A binder for this site on the KTSC domain-containing protein from Lactobacillales must cope with mixed chemistry. Aromatic and aliphatic side chains lie among serines, glutamates and an arginine, spread over helix, strand and loop. Covering the oily parts is favorable, but polar groups that lose their water need new partners.

Target sequence: MIYYFHDGIMDKVEYDPSSLDMVITFASGSKIKLLYVLTDTFYQLTNSPNPYDYFETIILEDPRIGRG

The starting binder is a nanobody: QVQLQESGGGLVQAGGSLRLSCAASGRTSLIVSTGWFRQAPGKEREFVAAISWFSLSTKYVDSVKGRFTISRDNSKNTVYLEMNSLKPEDTAVYYCGAPVTAVRDNFSESSVDYWGQGTQVTVSS

Residues are numbered sequentially along each chain, not by an antibody scheme, and changes always refer to the binder. All structures and binding outcomes here are predicted by computer, not measured.

At the outset, the binder's CDR1 loop meets target Arg67, Gly68 and Leu60. In CDR2, Phe54 nestles among target Phe26, Ile32, Tyr52 and Phe55, while framework residues Arg72 and Asn74 hydrogen-bond to target Ser30. CDR3 reaches the target helix at Glu56 and Thr57. Each step modifies the best design so far and is compared with it.

We begin with Ser52Asn in CDR2 and Val103Ile in CDR3, which leave the ranking about the same. Asparagine keeps serine's hydrogen bond to target Tyr52, and isoleucine loses only a faint contact with target Glu56. The starting design stays.

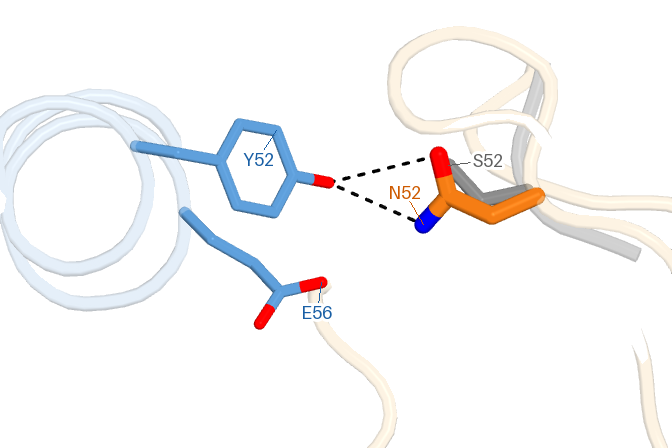
Ser52Asn beside target Tyr52 and Glu56, with the old side chain gray, the new one orange and target residues blue. Dashes in these pictures mark polar contacts in a single prediction; only those that persist from model to model count as bonds in the text.

Leu30Ser with Ser52Met ranks lower and is dropped. The variant cannot be placed reliably on the target, so we can reason only from what is removed: a leucine resting against target Arg67, and a hydroxyl bonded to target Tyr52. Either loss could matter.

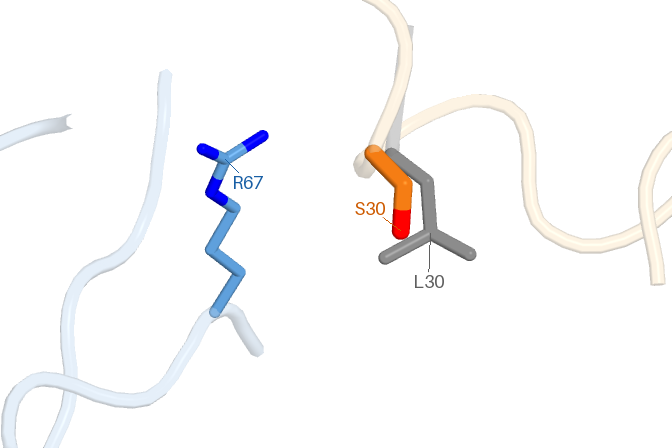
Leu30Ser near target Arg67.

Thr101Ser and Arg104Trp, both in CDR3, make no clear difference and are not kept. Position 101 still grazes target Glu61. Tryptophan only brushes target Glu56, where arginine lay against both Glu56 and Thr57. New packing of binder Phe54 on target Ser30 and binder Ala102 on target Leu60 may compensate.

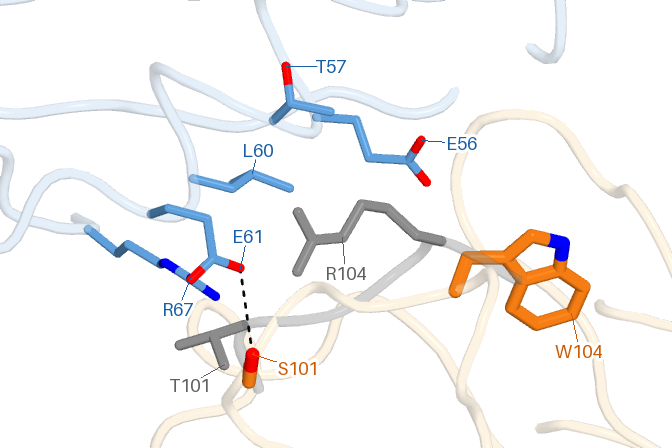
Arg104Trp and Thr101Ser with target Glu56, Thr57, Leu60, Glu61 and Arg67.

The next step, Leu30Tyr with Val32Tyr, is expected to give a weaker binder and is discarded. The original CDR1 side chains fit against target Arg67 and Leu60, respectively. The bulky rings may crowd that space, though the modelled complex is too uncertain to say.

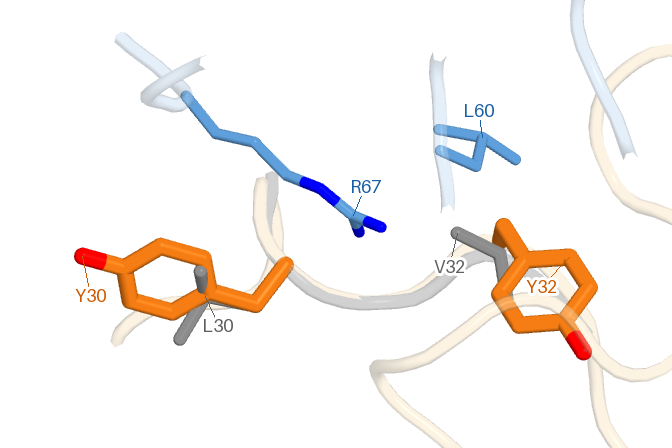
Val32Tyr and Leu30Tyr near target Leu60 and Arg67.

Ser52Asn with Ser55Ile ranks far higher and becomes the best design so far. Position 52 still hydrogen-bonds to target Tyr52, and position 55 still lies against it. Isoleucine, however, offers the ring a larger nonpolar surface than serine does. That is a plausible explanation, since Ser52Asn appeared earlier without benefit, but Ser55Ile is not tested alone.

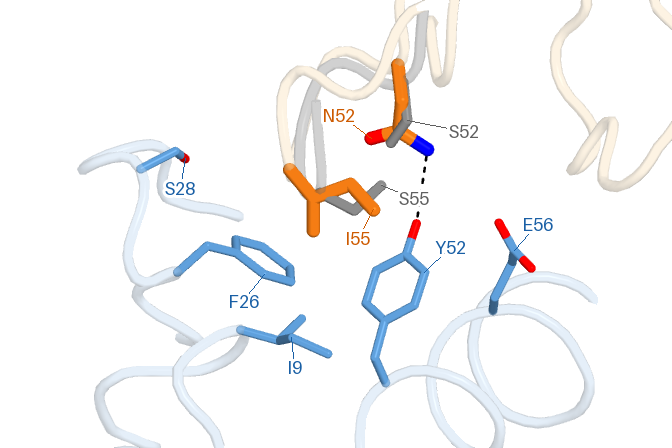
Ser55Ile and Ser52Asn with target Ile9, Phe26, Ser28, Tyr52 and Glu56.

With Ser29Glu and Ile55Ala, the design ranks far lower, and neither is retained. Glutamate leans on target Arg67 but gives up serine's hydrogen bond to the backbone of target Gly68. Alanine still touches target Tyr52, presumably covering less of it. Both could contribute to the fall.

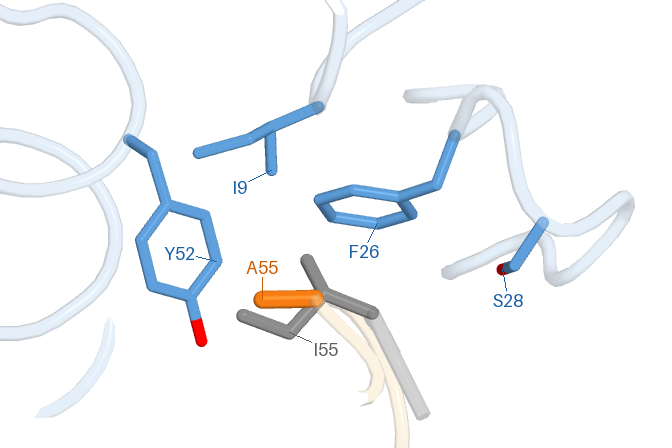
Ile55Ala with target Ile9, Phe26, Ser28 and Tyr52.

Leu56Gly and Ala102Pro together yield a weaker predicted binder, so the pair is set aside. Glycine abandons leucine's contact with target Ser28 and may loosen CDR2. Proline, in CDR3, keeps alanine's contact with target Glu56 and adds Leu60.

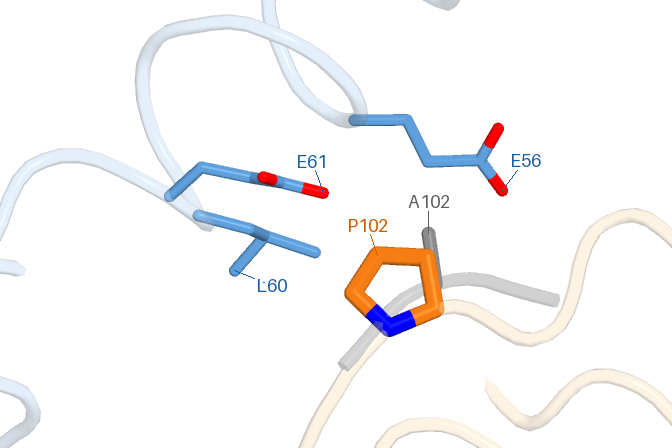
Ala102Pro with target Glu56, Leu60 and Glu61.

Combining Arg27Tyr, Leu30Asn, Asn52Arg and Leu56Tyr sends the design far down the ranking, and it goes no further. The replaced residues contacted target Arg67 from CDR1, and target Tyr52 and Ser28 from CDR2. No dependable binding arrangement emerges, and the cause cannot be assigned to any one change.

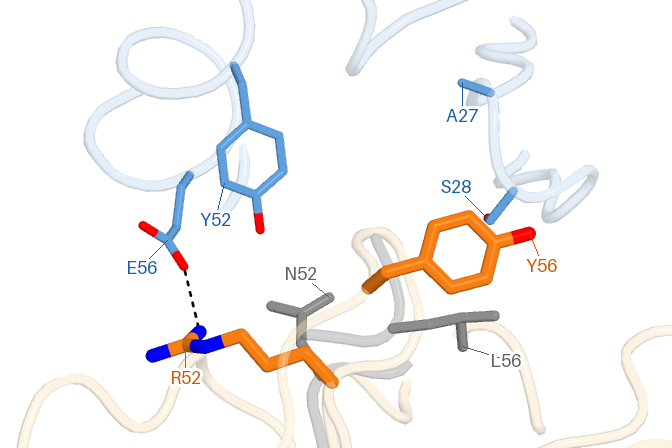
Asn52Arg and Leu56Tyr near target Ala27, Ser28, Tyr52 and Glu56.

Ala102Pro by itself ranks higher and is carried forward. Proline again spans target Glu56 and Leu60, and binder Phe54 now reaches that leucine too. The proline ring probably adds nonpolar contact while stiffening the loop. This also points to Leu56Gly as the liability in the earlier pair: a useful change can be masked by its companion.

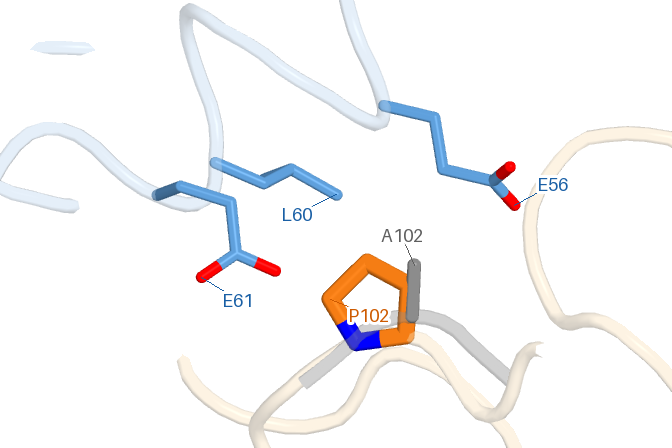
Ala102Pro beside target Glu56, Leu60 and Glu61.

Asn52Arg with Ile55Tyr is expected to be a much weaker binder and is rejected. Both original residues engage target Tyr52, one by hydrogen bonding and one by packing. Their larger replacements may not fit around the ring, but there is no trustworthy model of the complex to confirm this.

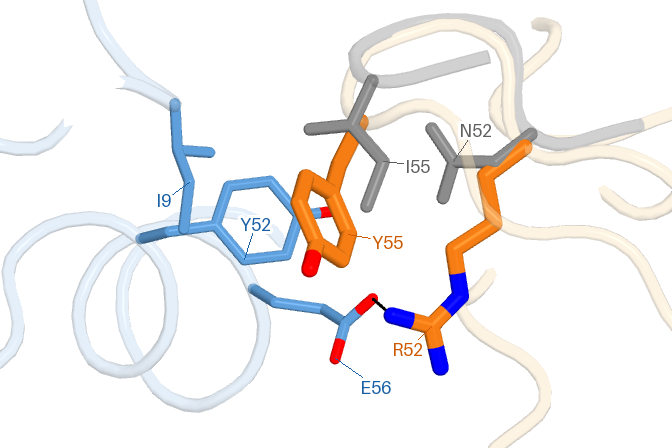
Ile55Tyr and Asn52Arg near target Ile9, Tyr52 and Glu56.

Pro99Ala and Thr101Arg give a stronger predicted binder, and both are kept. Neither CDR3 position had a lasting target contact, and position 99 still has none. Arginine now forms a salt bridge with target Glu61, while binder Phe54 loses touch with target Leu60. The charge pairing may help, but so may a change in loop shape from removing proline.

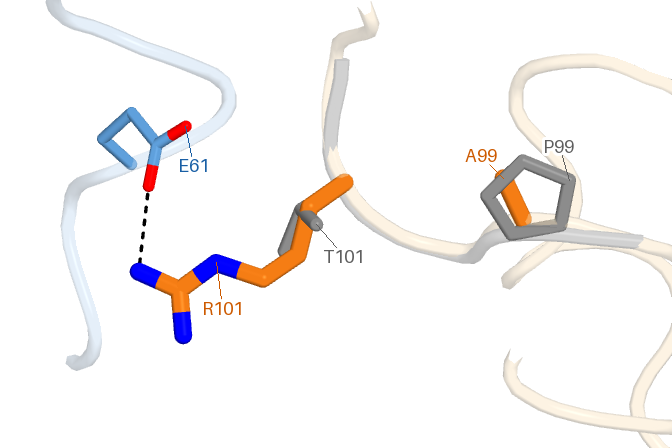
Thr101Arg and Pro99Ala with target Glu61.

After Arg27His and Leu56Ile, the design ranks far lower, so both are undone. Histidine preserves the hydrogen bond to the backbone of target Arg67. Isoleucine, however, scarcely reaches target Ser28, and binder Asn52 loses its bond to target Tyr52. Branching closer to the backbone may disturb CDR2, although the histidine cannot be ruled out as a cause.

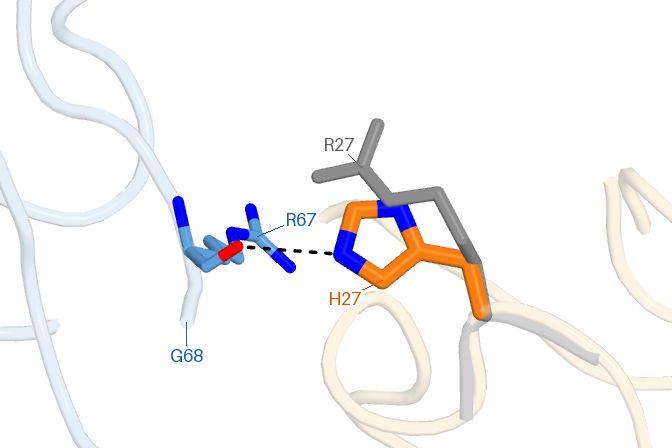
Arg27His with target Arg67 and Gly68.

A much weaker binder is predicted for Val32Asp, Phe54Leu, Leu56Ile and Arg101Leu together, and none is adopted. The variant's placement is uncertain. It puts a charge near target Leu60, removes the ring that sat among target Phe26, Ile32 and Phe55, reshapes the side chain at target Ser28, and deletes the partner of target Glu61. These effects cannot be separated.

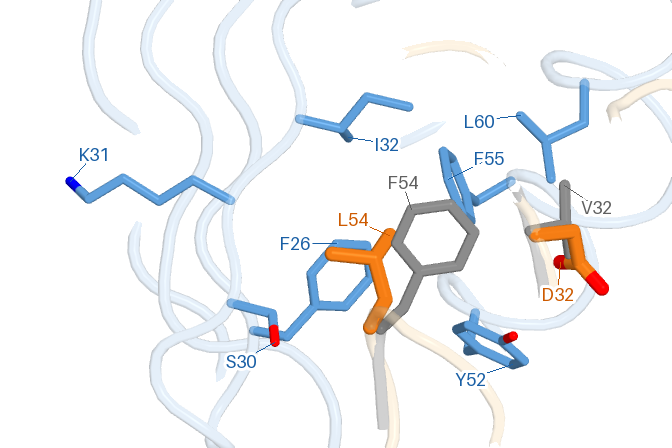
Phe54Leu and Val32Asp laid onto the earlier design's pose, with target Phe26, Ser30, Lys31, Ile32, Tyr52, Phe55 and Leu60.

Arg27Leu with Arg101His ranks about level, and the best design so far stands. Yet the hydrogen bond from position 27 to target Arg67 disappears, as do the salt bridge to target Glu61 and the bond from binder Asn74 to target Ser30. The contacts do not explain this tolerance. It suggests that neither arginine is essential, and cautions against crediting the salt bridge for the earlier gain.

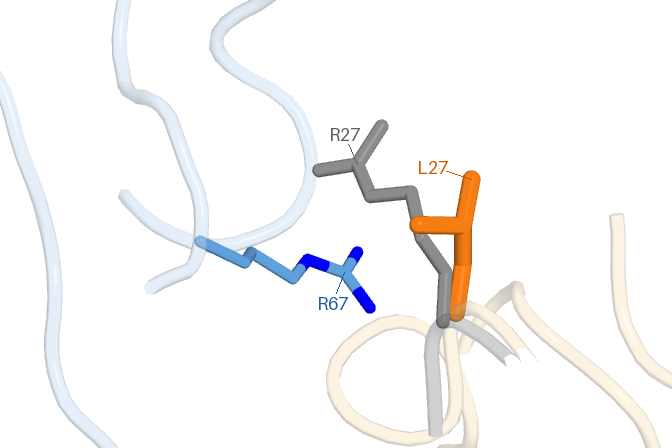
Arg27Leu near target Arg67.

Val32Pro and Ile55Ser rank far lower and are not taken up. Proline loses valine's light touch on target Leu60, still grazes Arg67, and may distort CDR1. Serine remains against target Tyr52 with less nonpolar surface, in keeping with the earlier step containing Ile55Ala. New contacts from binder Leu30, Trp53 and Phe54 do not rescue the design.

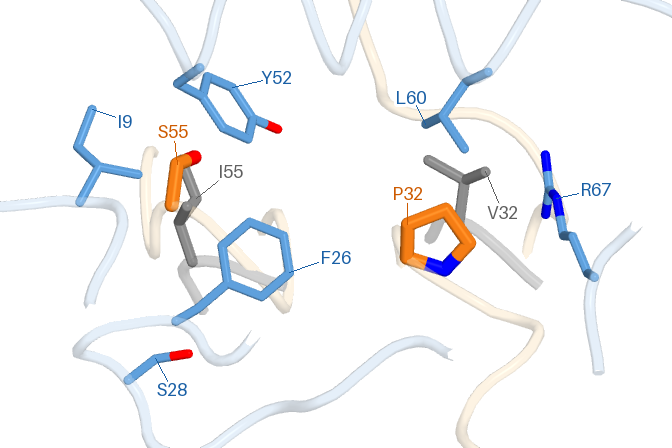
Ile55Ser and Val32Pro with target Ile9, Phe26, Ser28, Tyr52, Leu60 and Arg67.

Asn106Asp leaves the ranking essentially unchanged and is not kept. Neither residue holds a contact with the target, so the added charge in CDR3 apparently matters little.

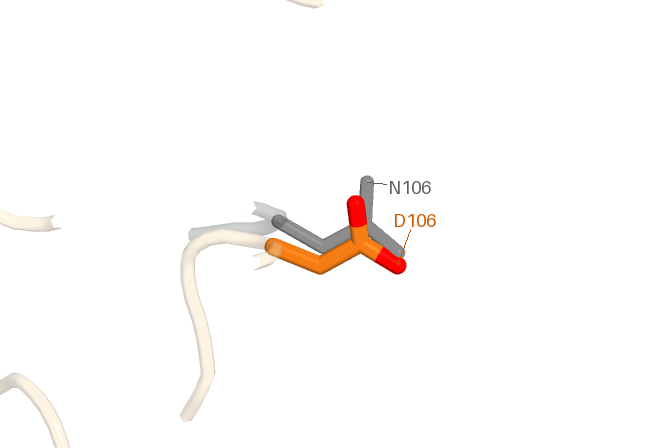
Asn106Asp, with no target residue close enough to be drawn.

Arg104Tyr, Asp105Gly, Asn106Asp and Ser108Thr together rank higher and are all carried forward. Where arginine had come to skim target Glu56 and Thr57, tyrosine lies against both and hydrogen-bonds to the Glu56 backbone and to Glu61. Its ring and hydroxyl seem suited to this partly polar helix face. The other changed positions stay off the target but may reshape CDR3, so tyrosine cannot take sole credit. Binder Arg27 meanwhile loses its bond to target Arg67.

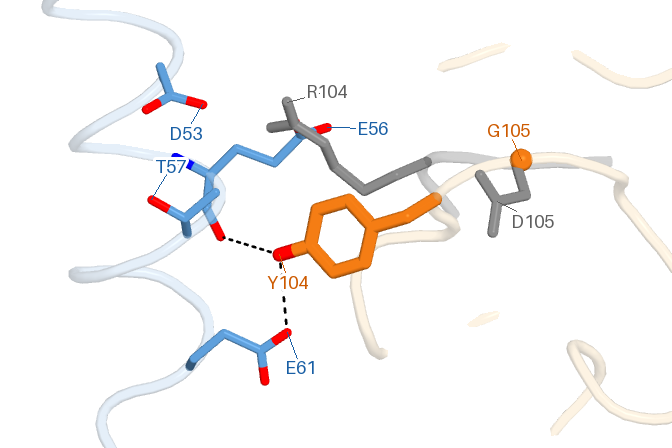
Arg104Tyr and Asp105Gly with target Asp53, Glu56, Thr57 and Glu61.

This is the best design overall. It ranks far above the start, has a confidently predicted interface, and carries Ser52Asn, Ser55Ile, Pro99Ala, Thr101Arg, Ala102Pro, Arg104Tyr, Asp105Gly, Asn106Asp and Ser108Thr.

Final sequence: QVQLQESGGGLVQAGGSLRLSCAASGRTSLIVSTGWFRQAPGKEREFVAAINWFILSTKYVDSVKGRFTISRDNSKNTVYLEMNSLKPEDTAVYYCGAAVRPVYGDFTESSVDYWGQGTQVTVSS

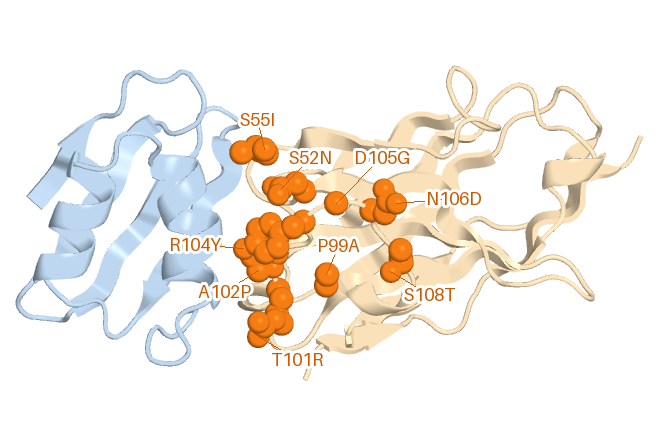
The whole final complex, with the target pale blue, the binder pale orange and side chains that differ from the start as orange spheres.

For this target, the predictions favor a nonpolar CDR2 bordered by hydrogen bonds. Binder Phe54 sits in the cluster of target Phe26, Ile32 and Phe55, though it is never varied alone. At target Tyr52, they favor isoleucine at binder position 55 and a small hydrogen-bonding residue at 52. Binder Leu56 covers target Ser28, with binder Trp53, Arg72 and Asn74 bonding to target Ser30.

Along the target helix from Glu56 to Glu61, the predictions favor proline at binder position 102 and, together with its accompanying loop changes, tyrosine at 104. Arginine at 101 pairs with target Glu61 but appears replaceable. Binder Leu30 and Val100 hold target Arg67 through their backbones, and binder Val32 meets target Leu60.

The changes to avoid, mostly judged in combination, are shrinking binder position 55, putting long side chains at 52, replacing Leu56, and moving away from aliphatic leucine and valine at 30 and 32.